# Nanobody substitutions against the probable GTP-binding protein EngB

Target, EngB: MIRVLNAKFLISAPDISLAPPANSSEVAFLGRSNVGKSSLINTLVNQKSLAKSSLTPGKTRLINFFEVEYARGVKNEQGEPSEERANLTFVDLPGFGYAKVAKSMHAQWRKNLDEYLKFRANIKLFVHLIDSRQFDMQIDRDVNDYLQSFLRPDQKILNFLTKSDKLNQSQKSAVLKVYPGAHFVSALKKIGVEKANELIYLNALGL

Starting nanobody (both chains numbered sequentially): EVQLVESGGGLVQAGGSLRLSCVASGITGKLVFQAWYRQPPGNERDWVATIWDDKTSYADSVKGRFTVSRDNAKNTLYLQMNSLEPEDTATYYCWDKKYDIWGQGTLVTVSS

Here is the predicted structure of the unmutated complex.
């Protein structure tokens, strides 16, 4: 059984050069504005206000870093129950999408985001959040293609379909046709949260 | 057939240097995005360094000691390893993004 023991804010950084030391595997969370990224992060770590969203386009330009401690039930060399602990860093990235920011400002923060995603050494997992009710948008497909274009063999992409509490089986099948292997979650109803933490833990640590 | 072949591994004393080469054959066009990985004995394969066009990045454990570079005329990727430590002992592999292929590896052993 995999569970979160603790989570805390570390630092905000405008770009890779001011990011904190690479002390643990990083899990980068991406998604369009209003996909529910902050709500899902808070639900994953069982805290109400750790991650915060900005309602103002262009104001959320910082990359936010959180330390998250996990525990995993294992068996020791004698076959007895034991516990492994590991820290992951959750990285809350600025939302992709509909920003109407001035071209020069938009270009600069997109450059900073691009450099972080491509060259941050210890990113092991990209979690791409997609609104399950609006899953067939080109911007979401473009994000997956973009990530794939620079993905290293030691890195993984997971697609989490948010706000999935009201989807029927036909709708879920339609989603899976576009995003094979997607995981359905709902922060509001706490659906799929335990599995999401398991997927994050295992894929971020190469297990 | 596209192939990557690593060379330059061997036994070296701690504090020493080695230069690894990875020669690509059977390719078309240029190779742009390549990386070095290493697999310590009994462990998983770890990322070491990446080169993408002119930009490079390094694992924290090797920053300042290792330098990745590429000679496009020879289709050869290099890893210059300085100030080697026993913990750098591993089989080193090159990887290419375009073809998603690996070399067979070259063993580096760093003695105390």
């Amino acid at each position: 059984m995999i569970r979160v023991l603790n989570a805390k804010f570390l630092i905000s950084a405008p770009d890779i050069s001011l990011a904190p030391p690479a002390n643990s595997s990083e899990v980068a969370f991406l998604g369009r504005s209003n996909v529910g990224k902050s709500s899902l992060i808070n639900t994953l770590v069982n805290q109400k206000s750790l991650a915060k969203s900005s309602l103002t386009p262009g104001k959320t330009r910082l990359i936010n870093f959180f330390e998250v401690e996990y525990a995993r039930g294992v068996k020791n060399e004698q076959g007895e129950p034991s516990e492994e602990r590991a820290n992951l860093t959750f990285v809350d990235l600025p939302g992709f999408g509909y920003a109407k920011v001035a071209k020069s400002m938009h270009a600069q923060w997109r450059k900073n985001l691009d450099e972080y995603l491509k060259f941050r050494a210890n990113i092991k997992l990209f979690v791409h959040l997609i609104d399950s009710r609006q899953f067939d948008m080109q911007i979401d497909r473009d994000v997956n293609d973009y990530l794939q274009s620079f993905l290293r063999p030691d890195q993984k992409i997971l697609n989490f379909l948010t706000k999935s509490d009201k989807l029927n089986q036909s709708q879920k099948s339609a989603v899976l046709k576009v995003y094979p292997g997607a995981h359905f979650v709902s922060a509001l109803k706490k659906i799929g949260v335990e599995k999401a933490n398991e997927l994050i833990y295992l894929n971020a640590l190469g297990l | 057939e596209v192939q990557l072949v690593e060379s330059g591994g061997g036994l070296v004393q701690a504090g020493g240097s080695l230069r690894l080469s990875c020669v690509a054959s059977g390719i078309t066009g240029k190779l742009v995005f390549q990386a070095w990985y290493r697999q310590p004995p009994g462990n998983e394969r770890d990322w070491v360094a990446t080169i993408w066009d002119d930009k490079t990045s390094y694992a924290d454990s090797v920053k300042g000691r290792f330098t990745v570079s590429r000679d496009n005329a020879k289709n050869t990727l290099y890893l210059q390893m300085n100030s080697l430590e026993p913990e750098d002992t591993a089989t080193y592999y090159c990887w290419d993004k375009k073809y998603d292929i690996w070399g067979q590896g070259t063993l580096v052993t760093v003695s105390s």

All structures and binding outcomes were computed, and none came from measurement.

Trial 1. With Trp52→Ile in CDR2, the predicted interface was better than that of the starting design, the first reference. The tryptophan had packed against target Lys118, Phe119 and Phe150, whereas isoleucine reached only Phe119. Binder Ser57 gained contact with Phe119, and binder Lys97 lost contact with Phe150. The smaller side chain may have let CDR2 settle better around Phe119. This variant became the reference.

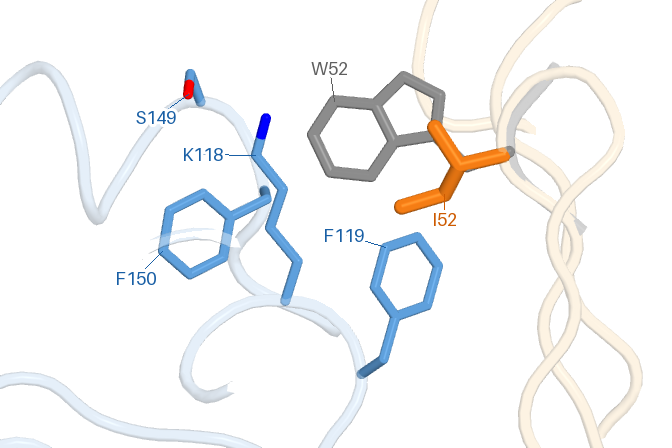
Trp52→Ile near target Lys118, Phe119, Ser149 and Phe150, with the old side chain gray, the new one orange and target residues blue. These views use one predicted model apiece and draw its polar contacts as dashes; a bond that most other predictions lack is treated as absent in the text.

Trial 2. The sequence containing Phe33→Trp in CDR1, with Ile52→Met and Tyr58→Trp in CDR2, was predicted to bind more loosely than the reference. Trp33 and Met52 each added contact with target Lys118, while position 58 still only grazed target Ala121. Binder Lys97 regained target Phe150, but binder Ser57 lost Phe119. Broader contact brought no benefit, and no single substitution could be blamed. The reference was kept.

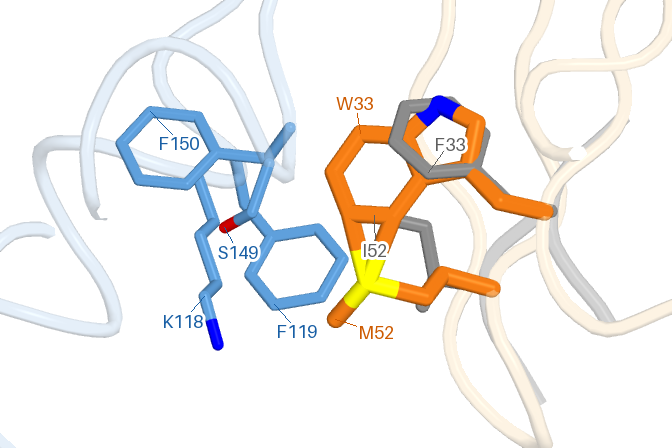
Phe33→Trp and Ile52→Met beside target Lys118, Phe119, Ser149 and Phe150.

Trial 3. The model suggested that Phe33→Glu left affinity far lower than before. The phenylalanine had packed against target Phe150, and the variant could not be placed reliably on the target. Exchanging an aromatic ring for a charge may have been costly in this CDR1 sequence. The substitution was dropped.

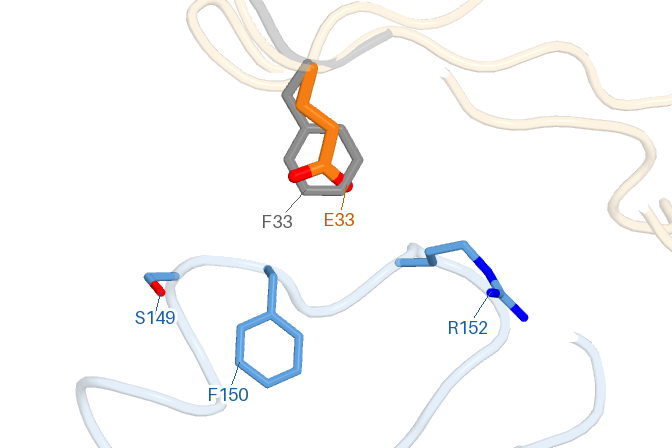
Phe33→Glu, overlaid on the reference pose, with target Ser149, Phe150 and Arg152.

Trial 4. For Lys55→Trp in CDR2, the predicted interface was far worse than that of the reference. Lysine had formed a salt bridge with target Glu115 and packed against Phe119 in the same helical region. No dependable complex emerged, plausibly because tryptophan added bulk and could not pair with the acid. Lys55 was retained.

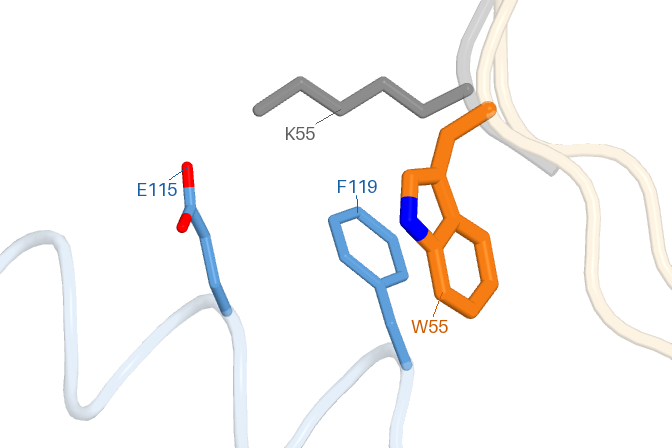
Lys55→Trp with target Glu115 and Phe119.

Trial 5. The sequence containing Val32→Ile, Phe33→Glu and Gln34→Met, all in CDR1, was predicted to bind more tightly. Glu33 packed against target Phe150 as phenylalanine had, and binder Lys97 regained contact with that ring. Positions 32 and 34 made no consistent target contact before or after. Since Glu33 alone had fared much worse, one or both neighbors apparently accommodated it, perhaps by reshaping the loop. All three entered the reference.

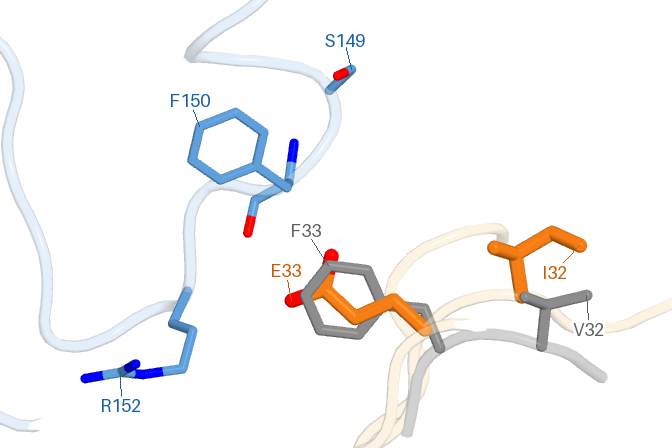
Phe33→Glu and Val32→Ile with target Ser149, Phe150 and Arg152.

Trial 6. The model suggested that Ile52→Leu, together with Trp95→Tyr and Lys97→Arg in CDR3, left affinity far lower. In the reference, Ile52 lay against target Lys118 and Phe119, and Trp95 against target Pro153. Lys97 hydrogen-bonded to the target backbone at Gln148 and Leu151 and packed on Ser149 and Phe150. Although each exchange was chemically conservative, the variant's placement was uncertain, and the three effects could not be separated. None was adopted.

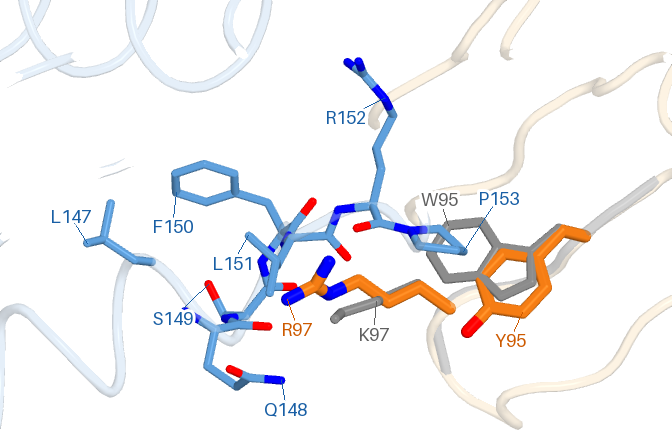
Lys97→Arg and Trp95→Tyr, overlaid on the reference pose, with target residues Leu147 through Pro153.

Trial 7. With Ser57→Phe in CDR2, the predicted interface was far worse than that of the reference. Serine had rested against target Phe119, and the variant gave no reliable binding geometry. A second ring probably lacked room there. Ser57 stayed.

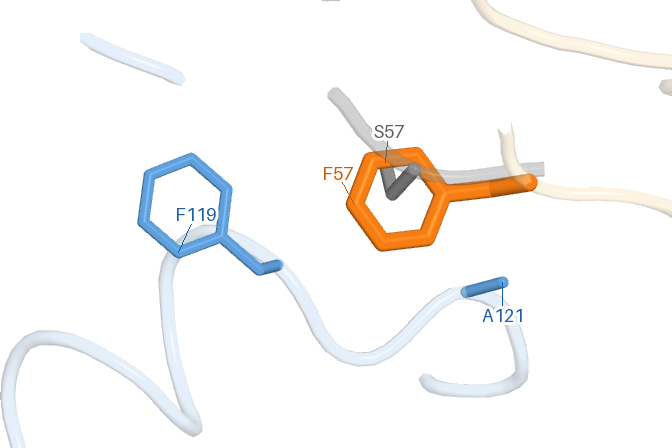
Ser57→Phe near target Phe119 and Ala121.

Trial 8. The sequence containing Tyr58→Leu in CDR2 was predicted to bind about as tightly as the reference. Both side chains only brushed target Ala121, suggesting that the aromatic ring contributed little. The reference was unchanged.

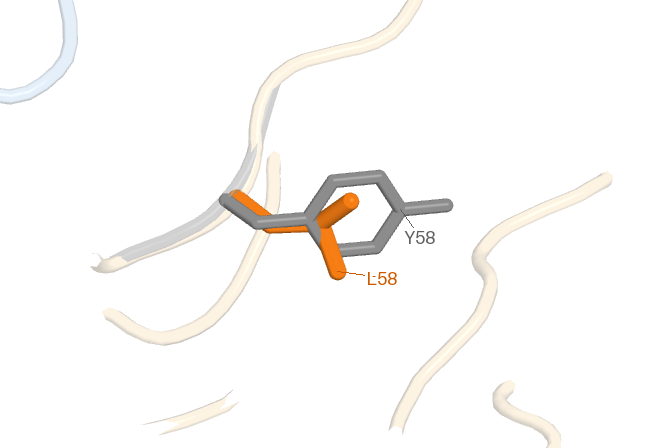
Tyr58→Leu, with no target residue near enough to be drawn.

Trial 9. The model suggested that Ile52→Leu alone left affinity far lower. Isoleucine had packed against target Lys118 and Phe119, but its isomer yielded no credible complex. The two differ in where they branch, so shape probably mattered more than hydrophobicity. This substitution could by itself have accounted for trial 6. Ile52 was kept.

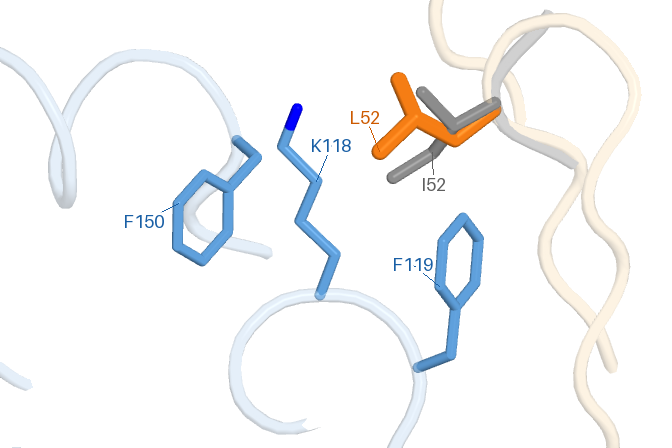
Ile52→Leu, overlaid on the reference pose, with target Lys118, Phe119 and Phe150.

Trial 10. For Glu33→Thr, Trp95→Ser and Lys97→Arg together, the predicted interface was far worse, and no placement was reliable. The original residues had contacted the target from Gln148 to Pro153. Serine offers little surface to replace a tryptophan against proline, and arginine may not reproduce lysine's backbone hydrogen bonds, but neither explanation was tested alone. The set was discarded.

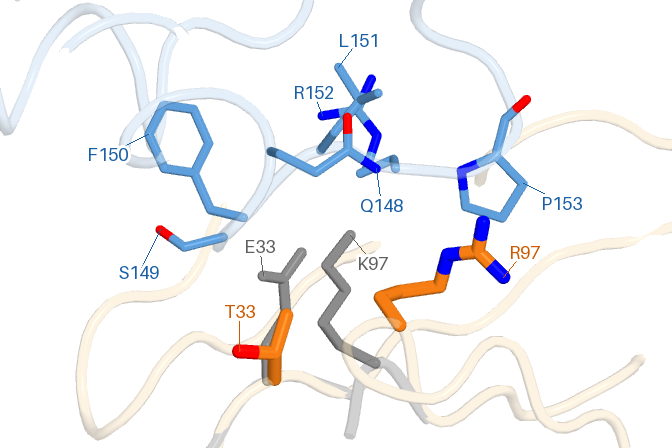
Lys97→Arg and Glu33→Thr, overlaid on the reference pose, with target residues Gln148 through Pro153.

Trial 11. The sequence containing Tyr58→Ser was predicted to bind more tightly. Like tyrosine and leucine, serine made only marginal contact with target Ala121, so the contacts did not explain the gain. Ser58 was carried into the reference.

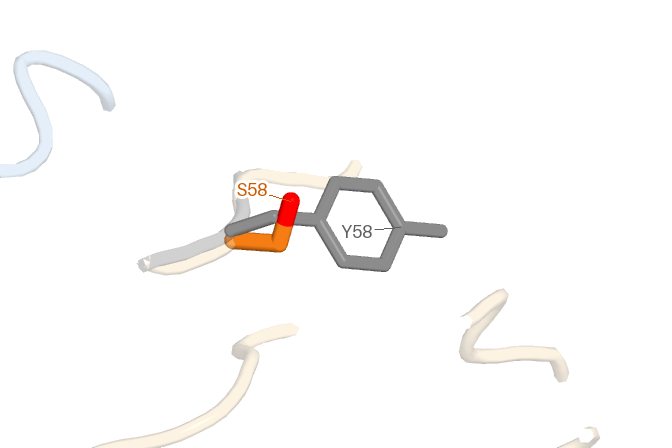
Tyr58→Ser, with no target residue within drawing range.

Trial 12. The model suggested that Thr50→Asp in CDR2 left affinity far lower. Threonine had lightly touched target Arg152. Aspartate might have paired with that arginine, yet the variant could not be positioned with confidence. A charge may have been poorly accommodated at this site. Thr50 remained.

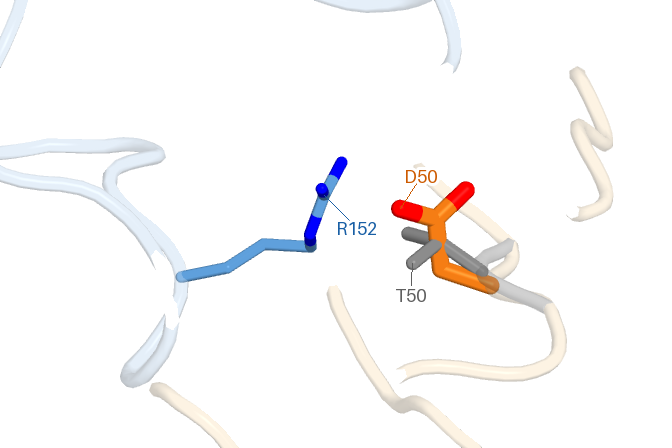
Thr50→Asp, overlaid on the reference pose, with target Arg152.

Trial 13. With Ile52→Val, Lys55→Arg and Ser57→Gly, the predicted interface was far worse. Val52 kept target Phe119 but lost Lys118, and Gly57 scarcely reached Phe119. Arg55 still packed on Phe119, but its salt bridge went to target Asp114 instead of Glu115, and its charge lay near the positive Lys118. Binder Asp60 gained a hydrogen bond to the backbone of target Ala22, while binder Trp47 lost contact with target Asp154. Thinner packing and repulsion could both have contributed. The reference stood.

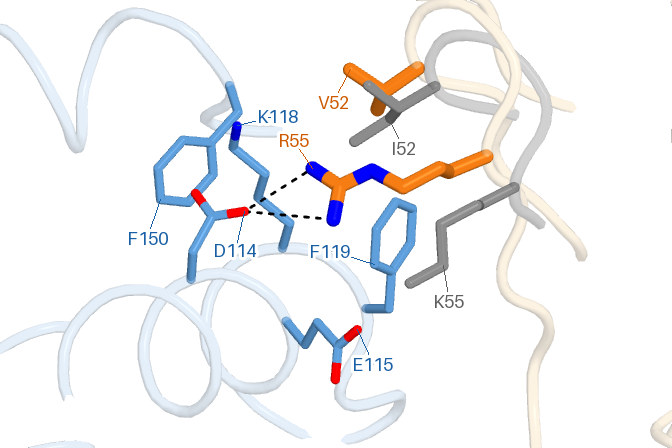
Lys55→Arg and Ile52→Val with target Asp114, Glu115, Lys118, Phe119 and Phe150.

Trial 14. The sequence containing Thr50→Lys was predicted to bind far more loosely. Lysine reached further than threonine and hydrogen-bonded to the backbone of target Lys118, but it also packed against target Arg152, bringing two positive charges together. Binder Trp47 again lost target Asp154. With aspartate also disfavored, the site appeared to prefer a small, neutral residue. Thr50 was retained.

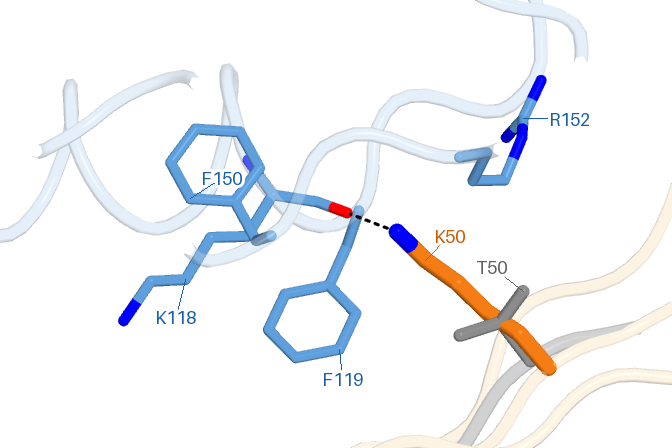
Thr50→Lys with target Lys118, Phe119, Phe150 and Arg152.

Trial 15. The model suggested that Glu33→Asp, Ser58→Thr and Lys97→Asn left affinity far lower, with no dependable complex. Ser58 had been peripheral, whereas Glu33 and Lys97 had both packed against target Phe150. Their shorter replacements may have failed to reach that ring or, for Asn97, the target backbone at Gln148 and Leu151. The individual effects were unresolved, and none of the three was kept.

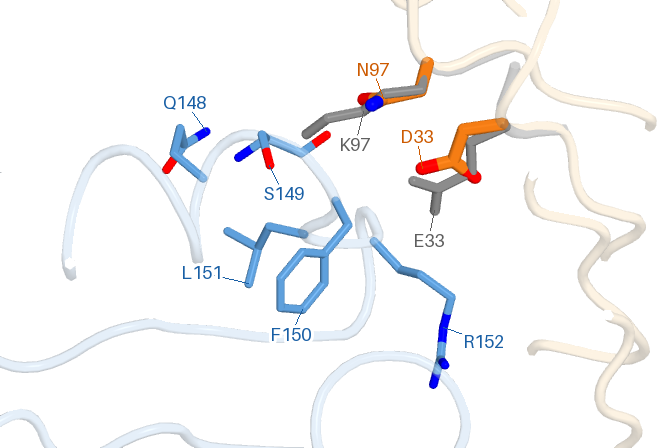
Lys97→Asn and Glu33→Asp, overlaid on the reference pose, with target residues Gln148 through Arg152.

The best design was that of trial 11, carrying Val32→Ile, Phe33→Glu, Gln34→Met, Trp52→Ile and Tyr58→Ser. Its interface was modelled with confidence, and its predicted binding was far better than that of the starting nanobody.

Final sequence: EVQLVESGGGLVQAGGSLRLSCVASGITGKLIEMAWYRQPPGNERDWVATIIDDKTSSADSVKGRFTVSRDNAKNTLYLQMNSLEPEDTATYYCWDKKYDIWGQGTLVTVSS

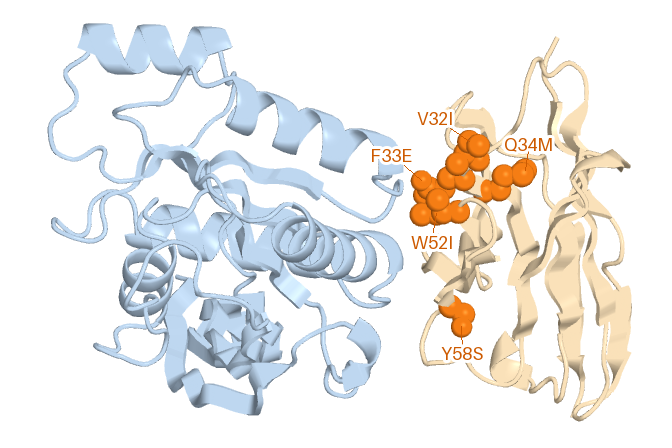
The final complex, with the target pale blue, the binder pale orange and side chains differing from the start as orange spheres.

The predictions favored a close fit of CDR2 around target Phe119: isoleucine at binder position 52, a small serine at 57, and lysine at 55 to pair with target Glu115. At target Phe150, they favored binder Glu33, but only with the accompanying Ile32 and Met34, and preferred serine at the peripheral position 58.

Binder Lys97 supplied hydrogen bonds to the target backbone at Gln148 and Leu151, and binder Trp95 covered target Pro153. Every variant altering them fared far worse, although neither was changed alone. Untested framework aromatics completed the interface: Tyr37 and Trp102 also packed on Pro153, Tyr37 hydrogen-bonded to target Asp154, and Trp47 lay against target Ala121, Arg152 and Asp154.

The predictions disfavored leucine at binder position 52, bulky aromatics at 55 or 57, either charge at 50, and glutamate at 33 on its own. Additional contacts and conservative exchanges were no assurance of better predicted binding.